Mutating a nanobody against NIF3

The target is NGG1p interacting factor NIF3, or possibly one domain of it: MEQIVKLIVAVPEAHEEKVRLALGKAGAGRIGNYDYCSFVYKGVGHYRPLEGTKPFIGEHGAIADVAEVHIATVCFVSDLPRVLAAMREAHPYEEIAYDIIPLRNHEFAHLVPRKNNNGKKHNGKKP

The binder starts as this nanobody, numbered sequentially along its chain: QVQLQESGGGLVQPGGSLRLSCAASGTSLRNAVLGWYRQAPGKERELVAMIVSPDLIWYAESVEGRFTISRDNVKNTLYLQMNSLKPEDTAMYYCRDFLLLSWGQGTQVTVSS

Every structure and effect here comes from computational prediction, and none is confirmed by experiment.

Scoring of the binder mutant Met50Ser + Leu56Ile places it far below the starting design, which serves as the reference until a mutant improves on it. In CDR2, Met50 rests on the target's Val77, Leu80 and Pro81, and Leu56 meets target Gln3 and Val77. The mutant has no reliable predicted placement. A short, polar serine probably leaves the hydrophobic patch under Met50 uncovered, though the two mutations are not tested apart.

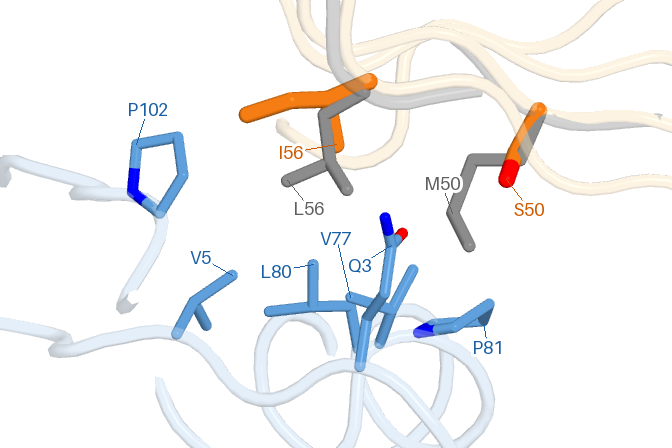
Met50Ser + Leu56Ile overlaid on the reference pose near target Val77, Leu80 and Pro81, with old side chains gray, new ones orange and target residues blue. Throughout, dashed lines are the polar contacts of just the one model drawn; only those that persist from model to model count as bonds in the text.

If Phe98Tyr + Leu101Pro were made, binding would probably be severely compromised. In CDR3, Phe98 lies against target Pro81 and Leu84, and Leu101 against target Arg88. The model cannot dock the mutant with confidence. The added hydroxyl may sit poorly on a nonpolar helix face, or proline may distort the loop.

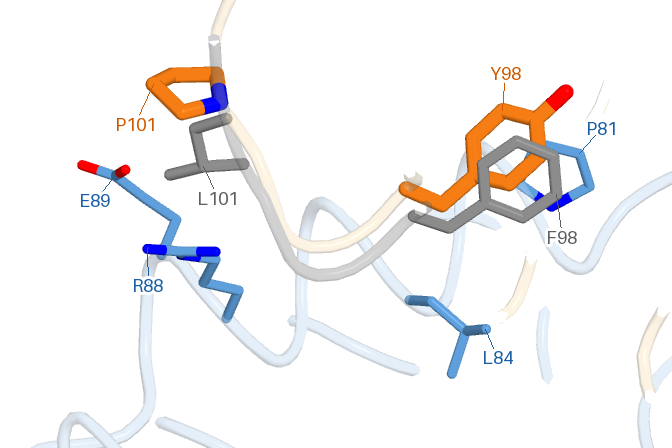
Phe98Tyr + Leu101Pro beside target Pro81, Leu84 and Arg88.

As a variant of the reference, Val33Phe + Trp58Met is predicted to be a much weaker binder. Val33 in CDR1 touches target Leu84, and Trp58 in CDR2 covers target Ser78. Where their replacements would sit is uncertain. Phenylalanine may crowd a space that fits valine, while methionine lacks the broad face of tryptophan.

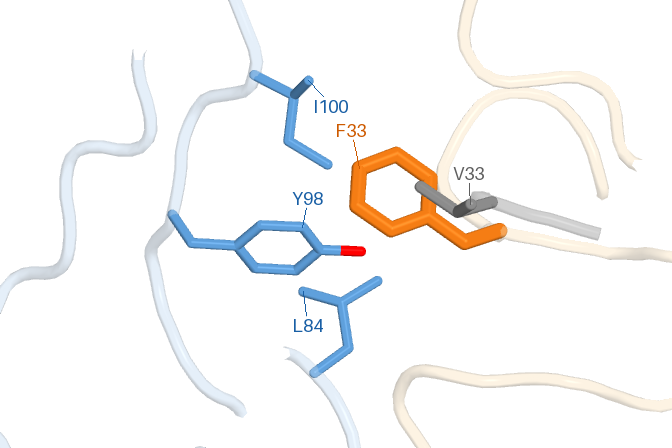
Val33Phe overlaid on the reference pose near target Leu84, Tyr98 and Ile100.

Predicted affinity after Val33Pro + Leu56Ile + Leu101Gln stands above that of the reference. The binder's Pro33 keeps the contact with target Leu84, while its Gln101 only grazes target Arg88. Binder Ile56 gives up target Gln3, keeps Val77 and adds Val5, Ile100 and Pro102. Branching closer to the backbone seems to suit these hydrophobic strand residues, and proline may steady CDR1, but no single mutation can claim the gain. All three carry forward into the new reference.

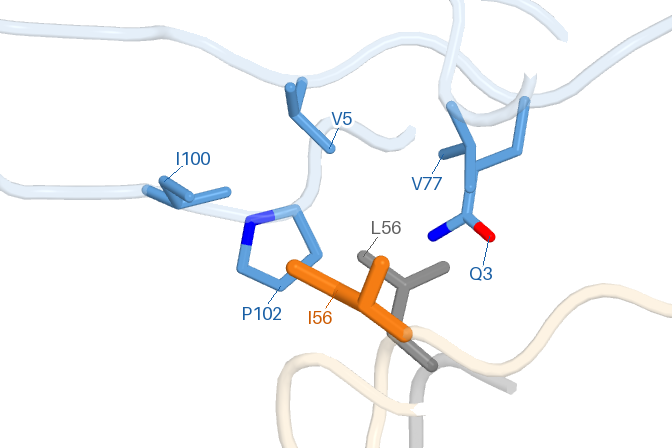
Leu56Ile among target Gln3, Val5, Val77, Ile100 and Pro102.

Scoring of Phe98Leu + Leu99Tyr against the target places it above the reference. Binder Leu98 holds on to target Pro81 but lets go of Leu84. Binder Tyr99 also leaves target Leu84, keeps target Tyr98, and reaches Met87, Arg88 and Ile96, with a hydrogen bond to the Ile96 backbone. Elsewhere, binder Asp55 gains contact with target Pro102 and bonds through its own backbone to target Gln3, while binder Gln101 settles on target Ala85. The wider footprint may explain the gain, and this mutant becomes the reference.

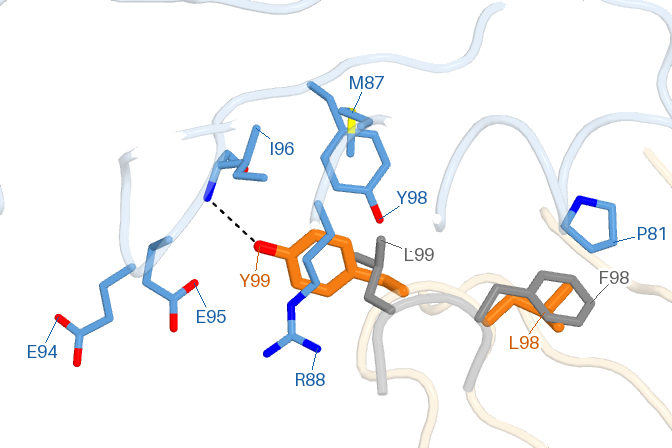
Phe98Leu + Leu99Tyr with target Pro81, Met87, Arg88, Ile96 and Tyr98.

If Pro33Gly + Ile56Asn were made, binding would probably suffer badly. The binder's Pro33 sits on target Leu84 and its Ile56 on the hydrophobic cluster around target Val5, and without them no convincing complex emerges. Glycine plausibly loosens CDR1, and asparagine brings an amide to a surface with little to satisfy it.

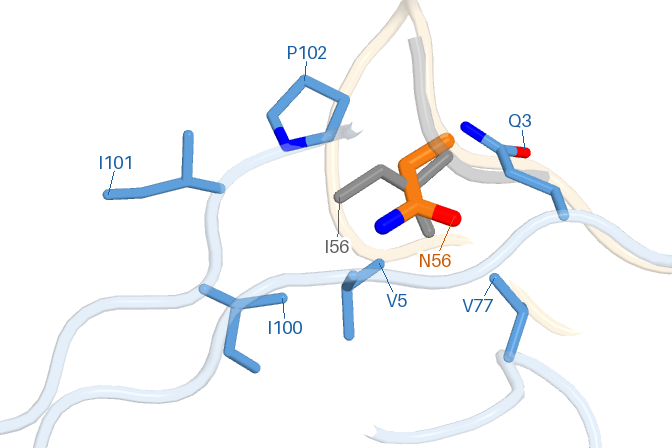
Ile56Asn overlaid on the reference pose near target Val5, Val77, Ile100 and Pro102.

As a variant of the reference, Tyr99Ile + Leu100Asn is predicted to be a stronger binder. Binder Ile99 trades the tyrosine's reach and hydrogen bond for packing on target Leu84 and Tyr98. The backbone hydrogen bond between binder Leu100 and target Arg88 disappears, and Asn100 finds no lasting partner. Binder Asp55 also loses target Pro102. These contacts do not readily explain a gain, although a compact aliphatic side chain may fit well against target Leu84. Both mutations join the reference.

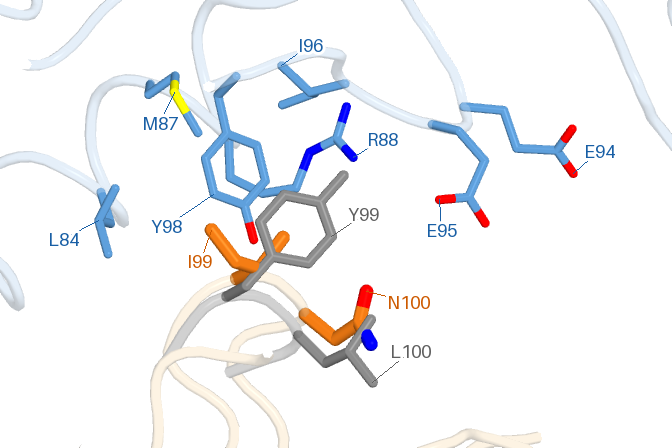
Tyr99Ile + Leu100Asn with target Leu84, Met87, Arg88, Ile96 and Tyr98.

Computed affinity after Val52Met + Ile56Val stands far below that of the reference. There, binder Val52 touches target Ile100, and binder Ile56 now spans target Val5, Val77 and Pro102. The mutant's placement is unresolved. Both mutations preserve hydrophobic character, so the likely trouble is shape, with one side chain longer and the other a carbon shorter.

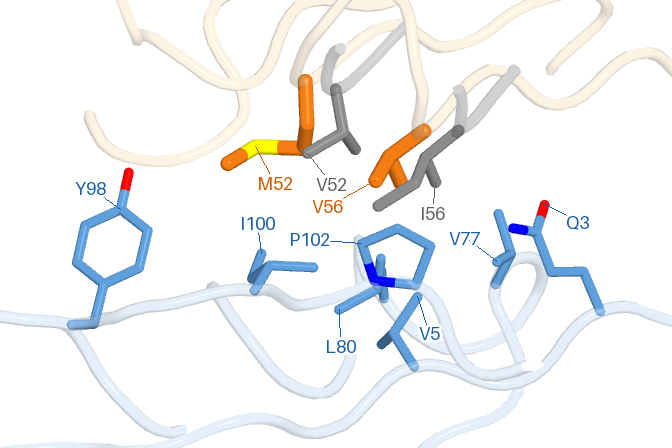
Val52Met + Ile56Val near target Val5, Val77, Ile100 and Pro102.

Scoring of Ile56Tyr + Ile99Phe puts it far below the reference. Binder Tyr56 keeps target Val5 and Pro102 but exchanges Val77 for Ile100, and binder Phe99 adds target Met87 and Arg88 to Leu84 and Tyr98. Meanwhile, binder Asp55 loses its hydrogen bond to target Gln3, and binder Trp58 leaves target Ser78. The rings may win their own contacts by pushing other parts of the binder out of place.

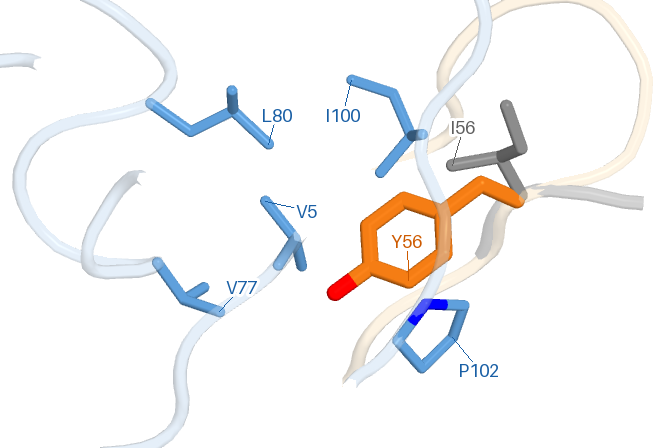
Ile56Tyr near target Val5, Val77, Ile100 and Pro102, with the reference overlaid on the mutant's pose.

If Pro33Ile + Met50Phe + Ile56Thr were made, binding would probably be greatly weakened. Binder Ile33 keeps target Leu84 but swaps target Tyr98, which Pro33 now touches, for Ile100. Binder Phe50 covers the same residues as methionine, and binder Thr56 hydrogen bonds to target Gln3 while losing Val5. The binder's Val52 also parts from target Ile100, and its Trp58 from target Val77. The new polar contact apparently cannot make up for the disturbed hydrophobic packing.

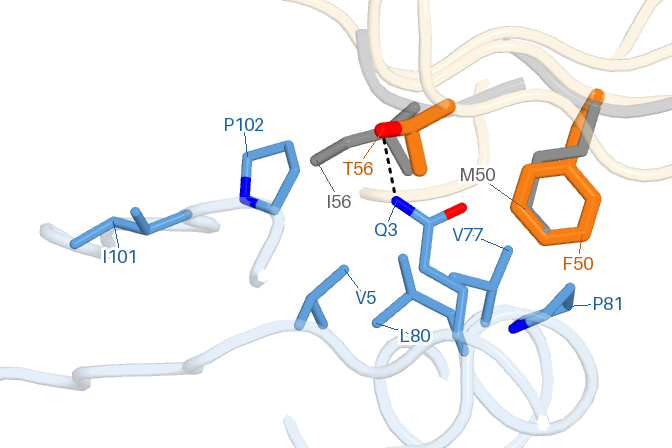
Met50Phe + Ile56Thr with target Gln3, Val5, Val77, Leu80 and Pro81.

As a variant of the reference, Pro33Tyr + Asp55Ser is expected to bind far more weakly. Binder Pro33 nestles against target Leu84 and Tyr98, and the mutant yields no trustworthy pose to compare. Binder Asp55 bonds to target Gln3 through its backbone, which serine could also do, so the bulky tyrosine is the likelier culprit, though this is unproven.

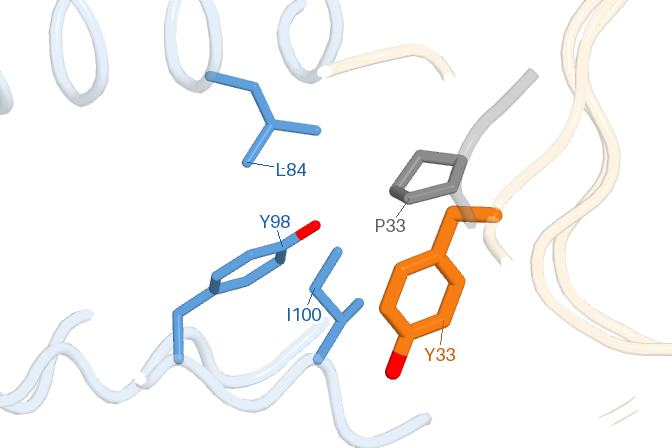
Pro33Tyr beside target Leu84, Tyr98 and Ile100.

Predicted affinity after Pro33Tyr + Trp58Gln stands far below that of the reference. The same tyrosine now comes with loss of the binder's indole ring over target Val77 and Ser78, and the docking is again uncertain. The repeat suggests that binder position 33 has little room for an aromatic ring, although glutamine could be costly by itself.

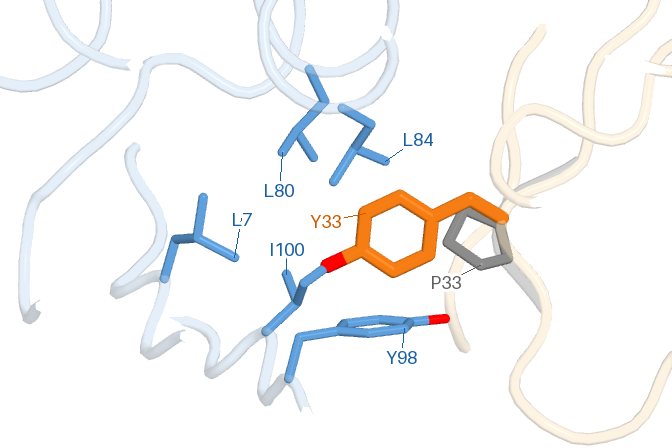
Pro33Tyr overlaid on the reference pose near target Leu80, Leu84, Tyr98 and Ile100.

Scoring of Pro33Ala + Met50Arg + Leu98Gln places it far below the reference. Binder Met50 and Leu98 both lean on target Pro81, with binder Pro33 on nearby target Leu84. No dependable contacts can be read from the mutant. Burying a charge and an amide against this nonpolar helix would probably be expensive, and alanine offers less surface than proline.

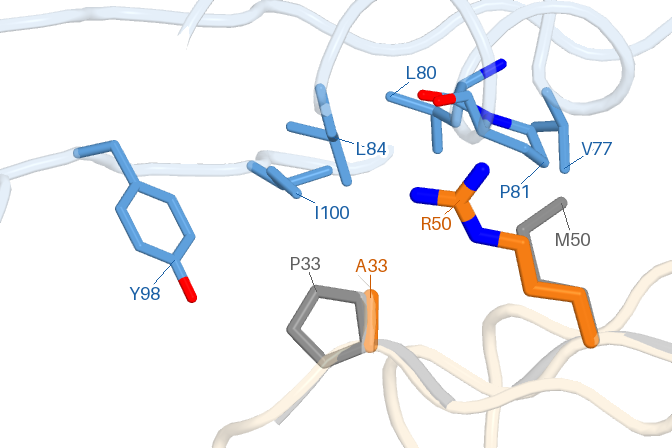
Pro33Ala + Met50Arg overlaid on the reference pose near target Val77, Leu80, Pro81 and Leu84.

If Trp58Ile + Leu98Trp were made, binding would probably fall sharply. The binder loses its tryptophan over target Val77 and Ser78 and gains one where leucine meets target Pro81. The model settles on no clear arrangement. This suggests that bulk has to match the local shape and cannot simply be moved across the interface.

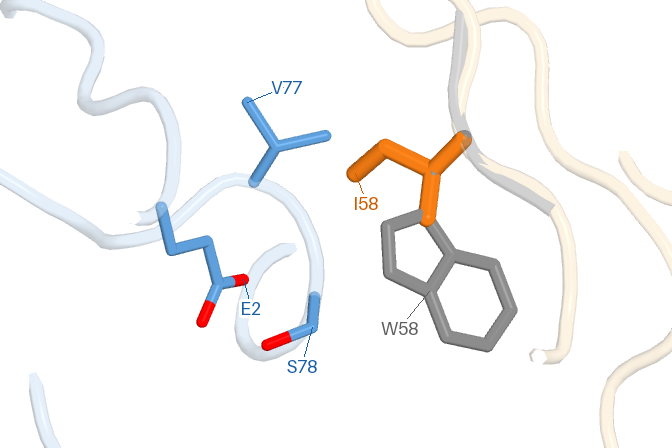
Trp58Ile overlaid on the reference pose near target Glu2, Val77 and Ser78.

As a variant of the reference, Leu98Ser + Gln101Ile is modelled as a far weaker binder. The binder's Leu98 and Gln101 rest on target Pro81 and Ala85 respectively, whereas their replacements only brush target Arg88. Binder Trp58 picks up target Pro81, but binder Met50 loses target Val77 and binder Ile99 loses target Leu84. CDR3 appears to have lost much of its grip on the helix.

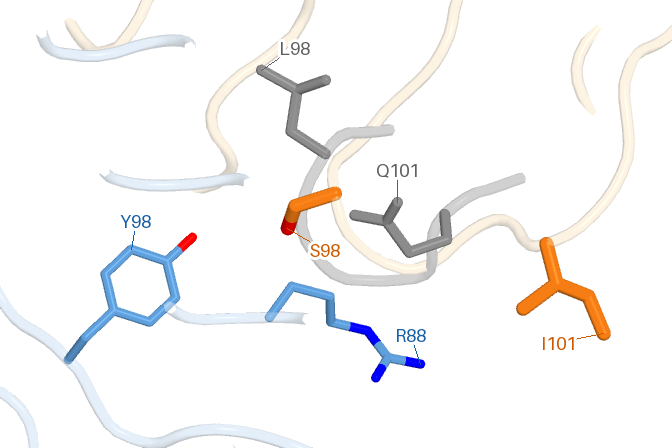
Leu98Ser + Gln101Ile near target Arg88 and Tyr98, with the reference overlaid on the mutant's pose.

Expected affinity after Asp55Ser + Ile56Lys stands far below that of the reference. This stretch of CDR2 normally bonds to target Gln3 and covers target Val5, Val77 and Pro102, but the mutant cannot be placed reliably. Lysine's charged tip is probably a poor match for that nonpolar cluster.

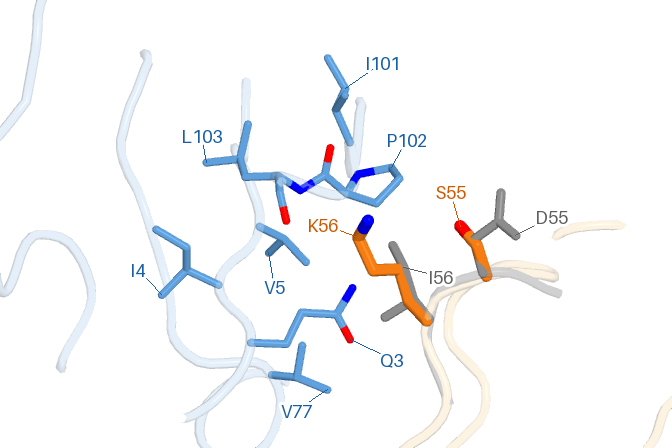
Asp55Ser + Ile56Lys overlaid on the reference pose near target Gln3, Val5, Val77 and Pro102.

Scoring of Pro33Asn + Trp58Tyr + Leu98Thr leaves it far below the reference. The original binder residues, one from each CDR, together cover target Val77, Ser78, Pro81, Leu84 and Tyr98. The mutant's binding mode is unclear. Each replacement is more polar, which plausibly weakens packing at several points at once.

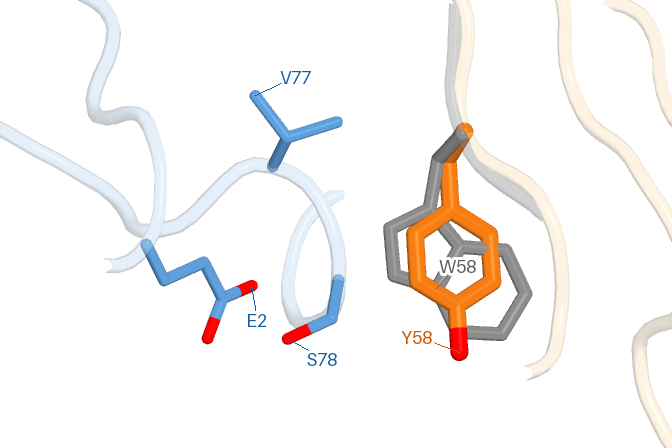
Trp58Tyr overlaid on the reference pose near target Glu2, Val77 and Ser78.

If Pro33Tyr + Asp55Tyr + Ile56Tyr were made, binding would probably be heavily compromised. Large rings replace compact binder residues that meet target Leu84, Gln3 and Val5 respectively, and no credible pose results. Tyrosine is common in antibody interfaces, but here it may keep the two surfaces from closing.

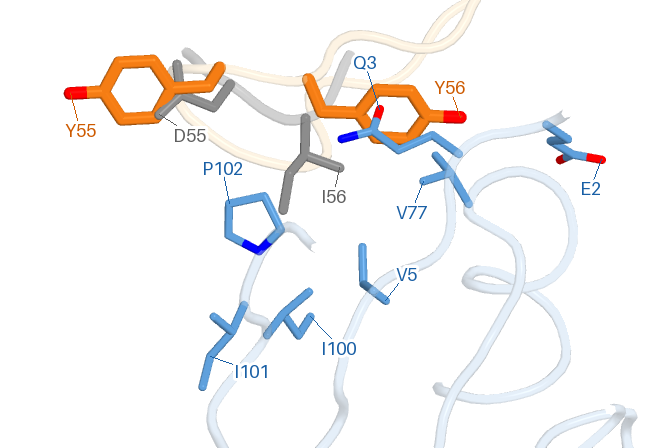
Asp55Tyr + Ile56Tyr overlaid on the reference pose near target Gln3, Val5, Val77 and Pro102.

As a variant of the reference, Ile56Phe + Trp58Ser + Leu98Arg is predicted to bind much more weakly. Binder Ile56 and Trp58 share target Val77, and binder Leu98 touches target Pro81. The new contacts are too uncertain to describe. Crowding by phenylalanine, lost surface with serine and an arginine charge against the helix could each contribute.

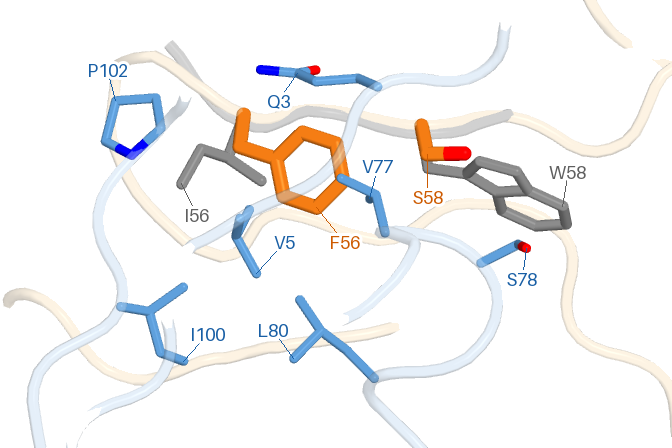
Ile56Phe + Trp58Ser overlaid on the reference pose near target Val5, Val77, Ser78 and Pro102.

The best design overall is the reference established by Tyr99Ile + Leu100Asn. Relative to the start it carries Val33Pro + Leu56Ile + Phe98Leu + Leu99Ile + Leu100Asn + Leu101Gln, and it is predicted to bind far better, with moderate confidence in the modelled interface.

Its sequence is: QVQLQESGGGLVQPGGSLRLSCAASGTSLRNAPLGWYRQAPGKERELVAMIVSPDIIWYAESVEGRFTISRDNVKNTLYLQMNSLKPEDTAMYYCRDLINQSWGQGTQVTVSS

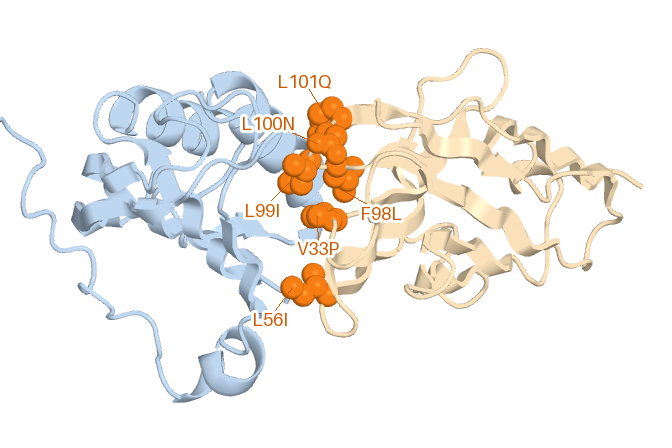
The whole final complex, with the target pale blue, the binder pale orange and the side chains that differ from the start as orange spheres.

The predictions favor a closely fitted hydrophobic surface over the target's helical Val77, Leu80, Pro81 and Leu84 and its strand residues Val5, Tyr98, Ile100 and Pro102. In the binder's CDR2, that means methionine at 50, a small valine at 52, isoleucine at 56 and a broad tryptophan at 58, with the backbone at 55 bonding to target Gln3. In the other loops, they favor a compact proline at 33 and aliphatic side chains at 98 and 99, although tyrosine at 99 also appears in an improved mutant. Polar amides are accepted at binder positions 100 and 101.

The predictions argue against aromatic rings at binder positions 33 and 56, polar or charged side chains at 50, 56 and 98, and any tested replacement of Trp58. Since every mutant combines mutations, these are patterns and not isolated effects. Across them, an extra contact or hydrogen bond seems to matter less than keeping the hydrophobic residues of all three loops seated together.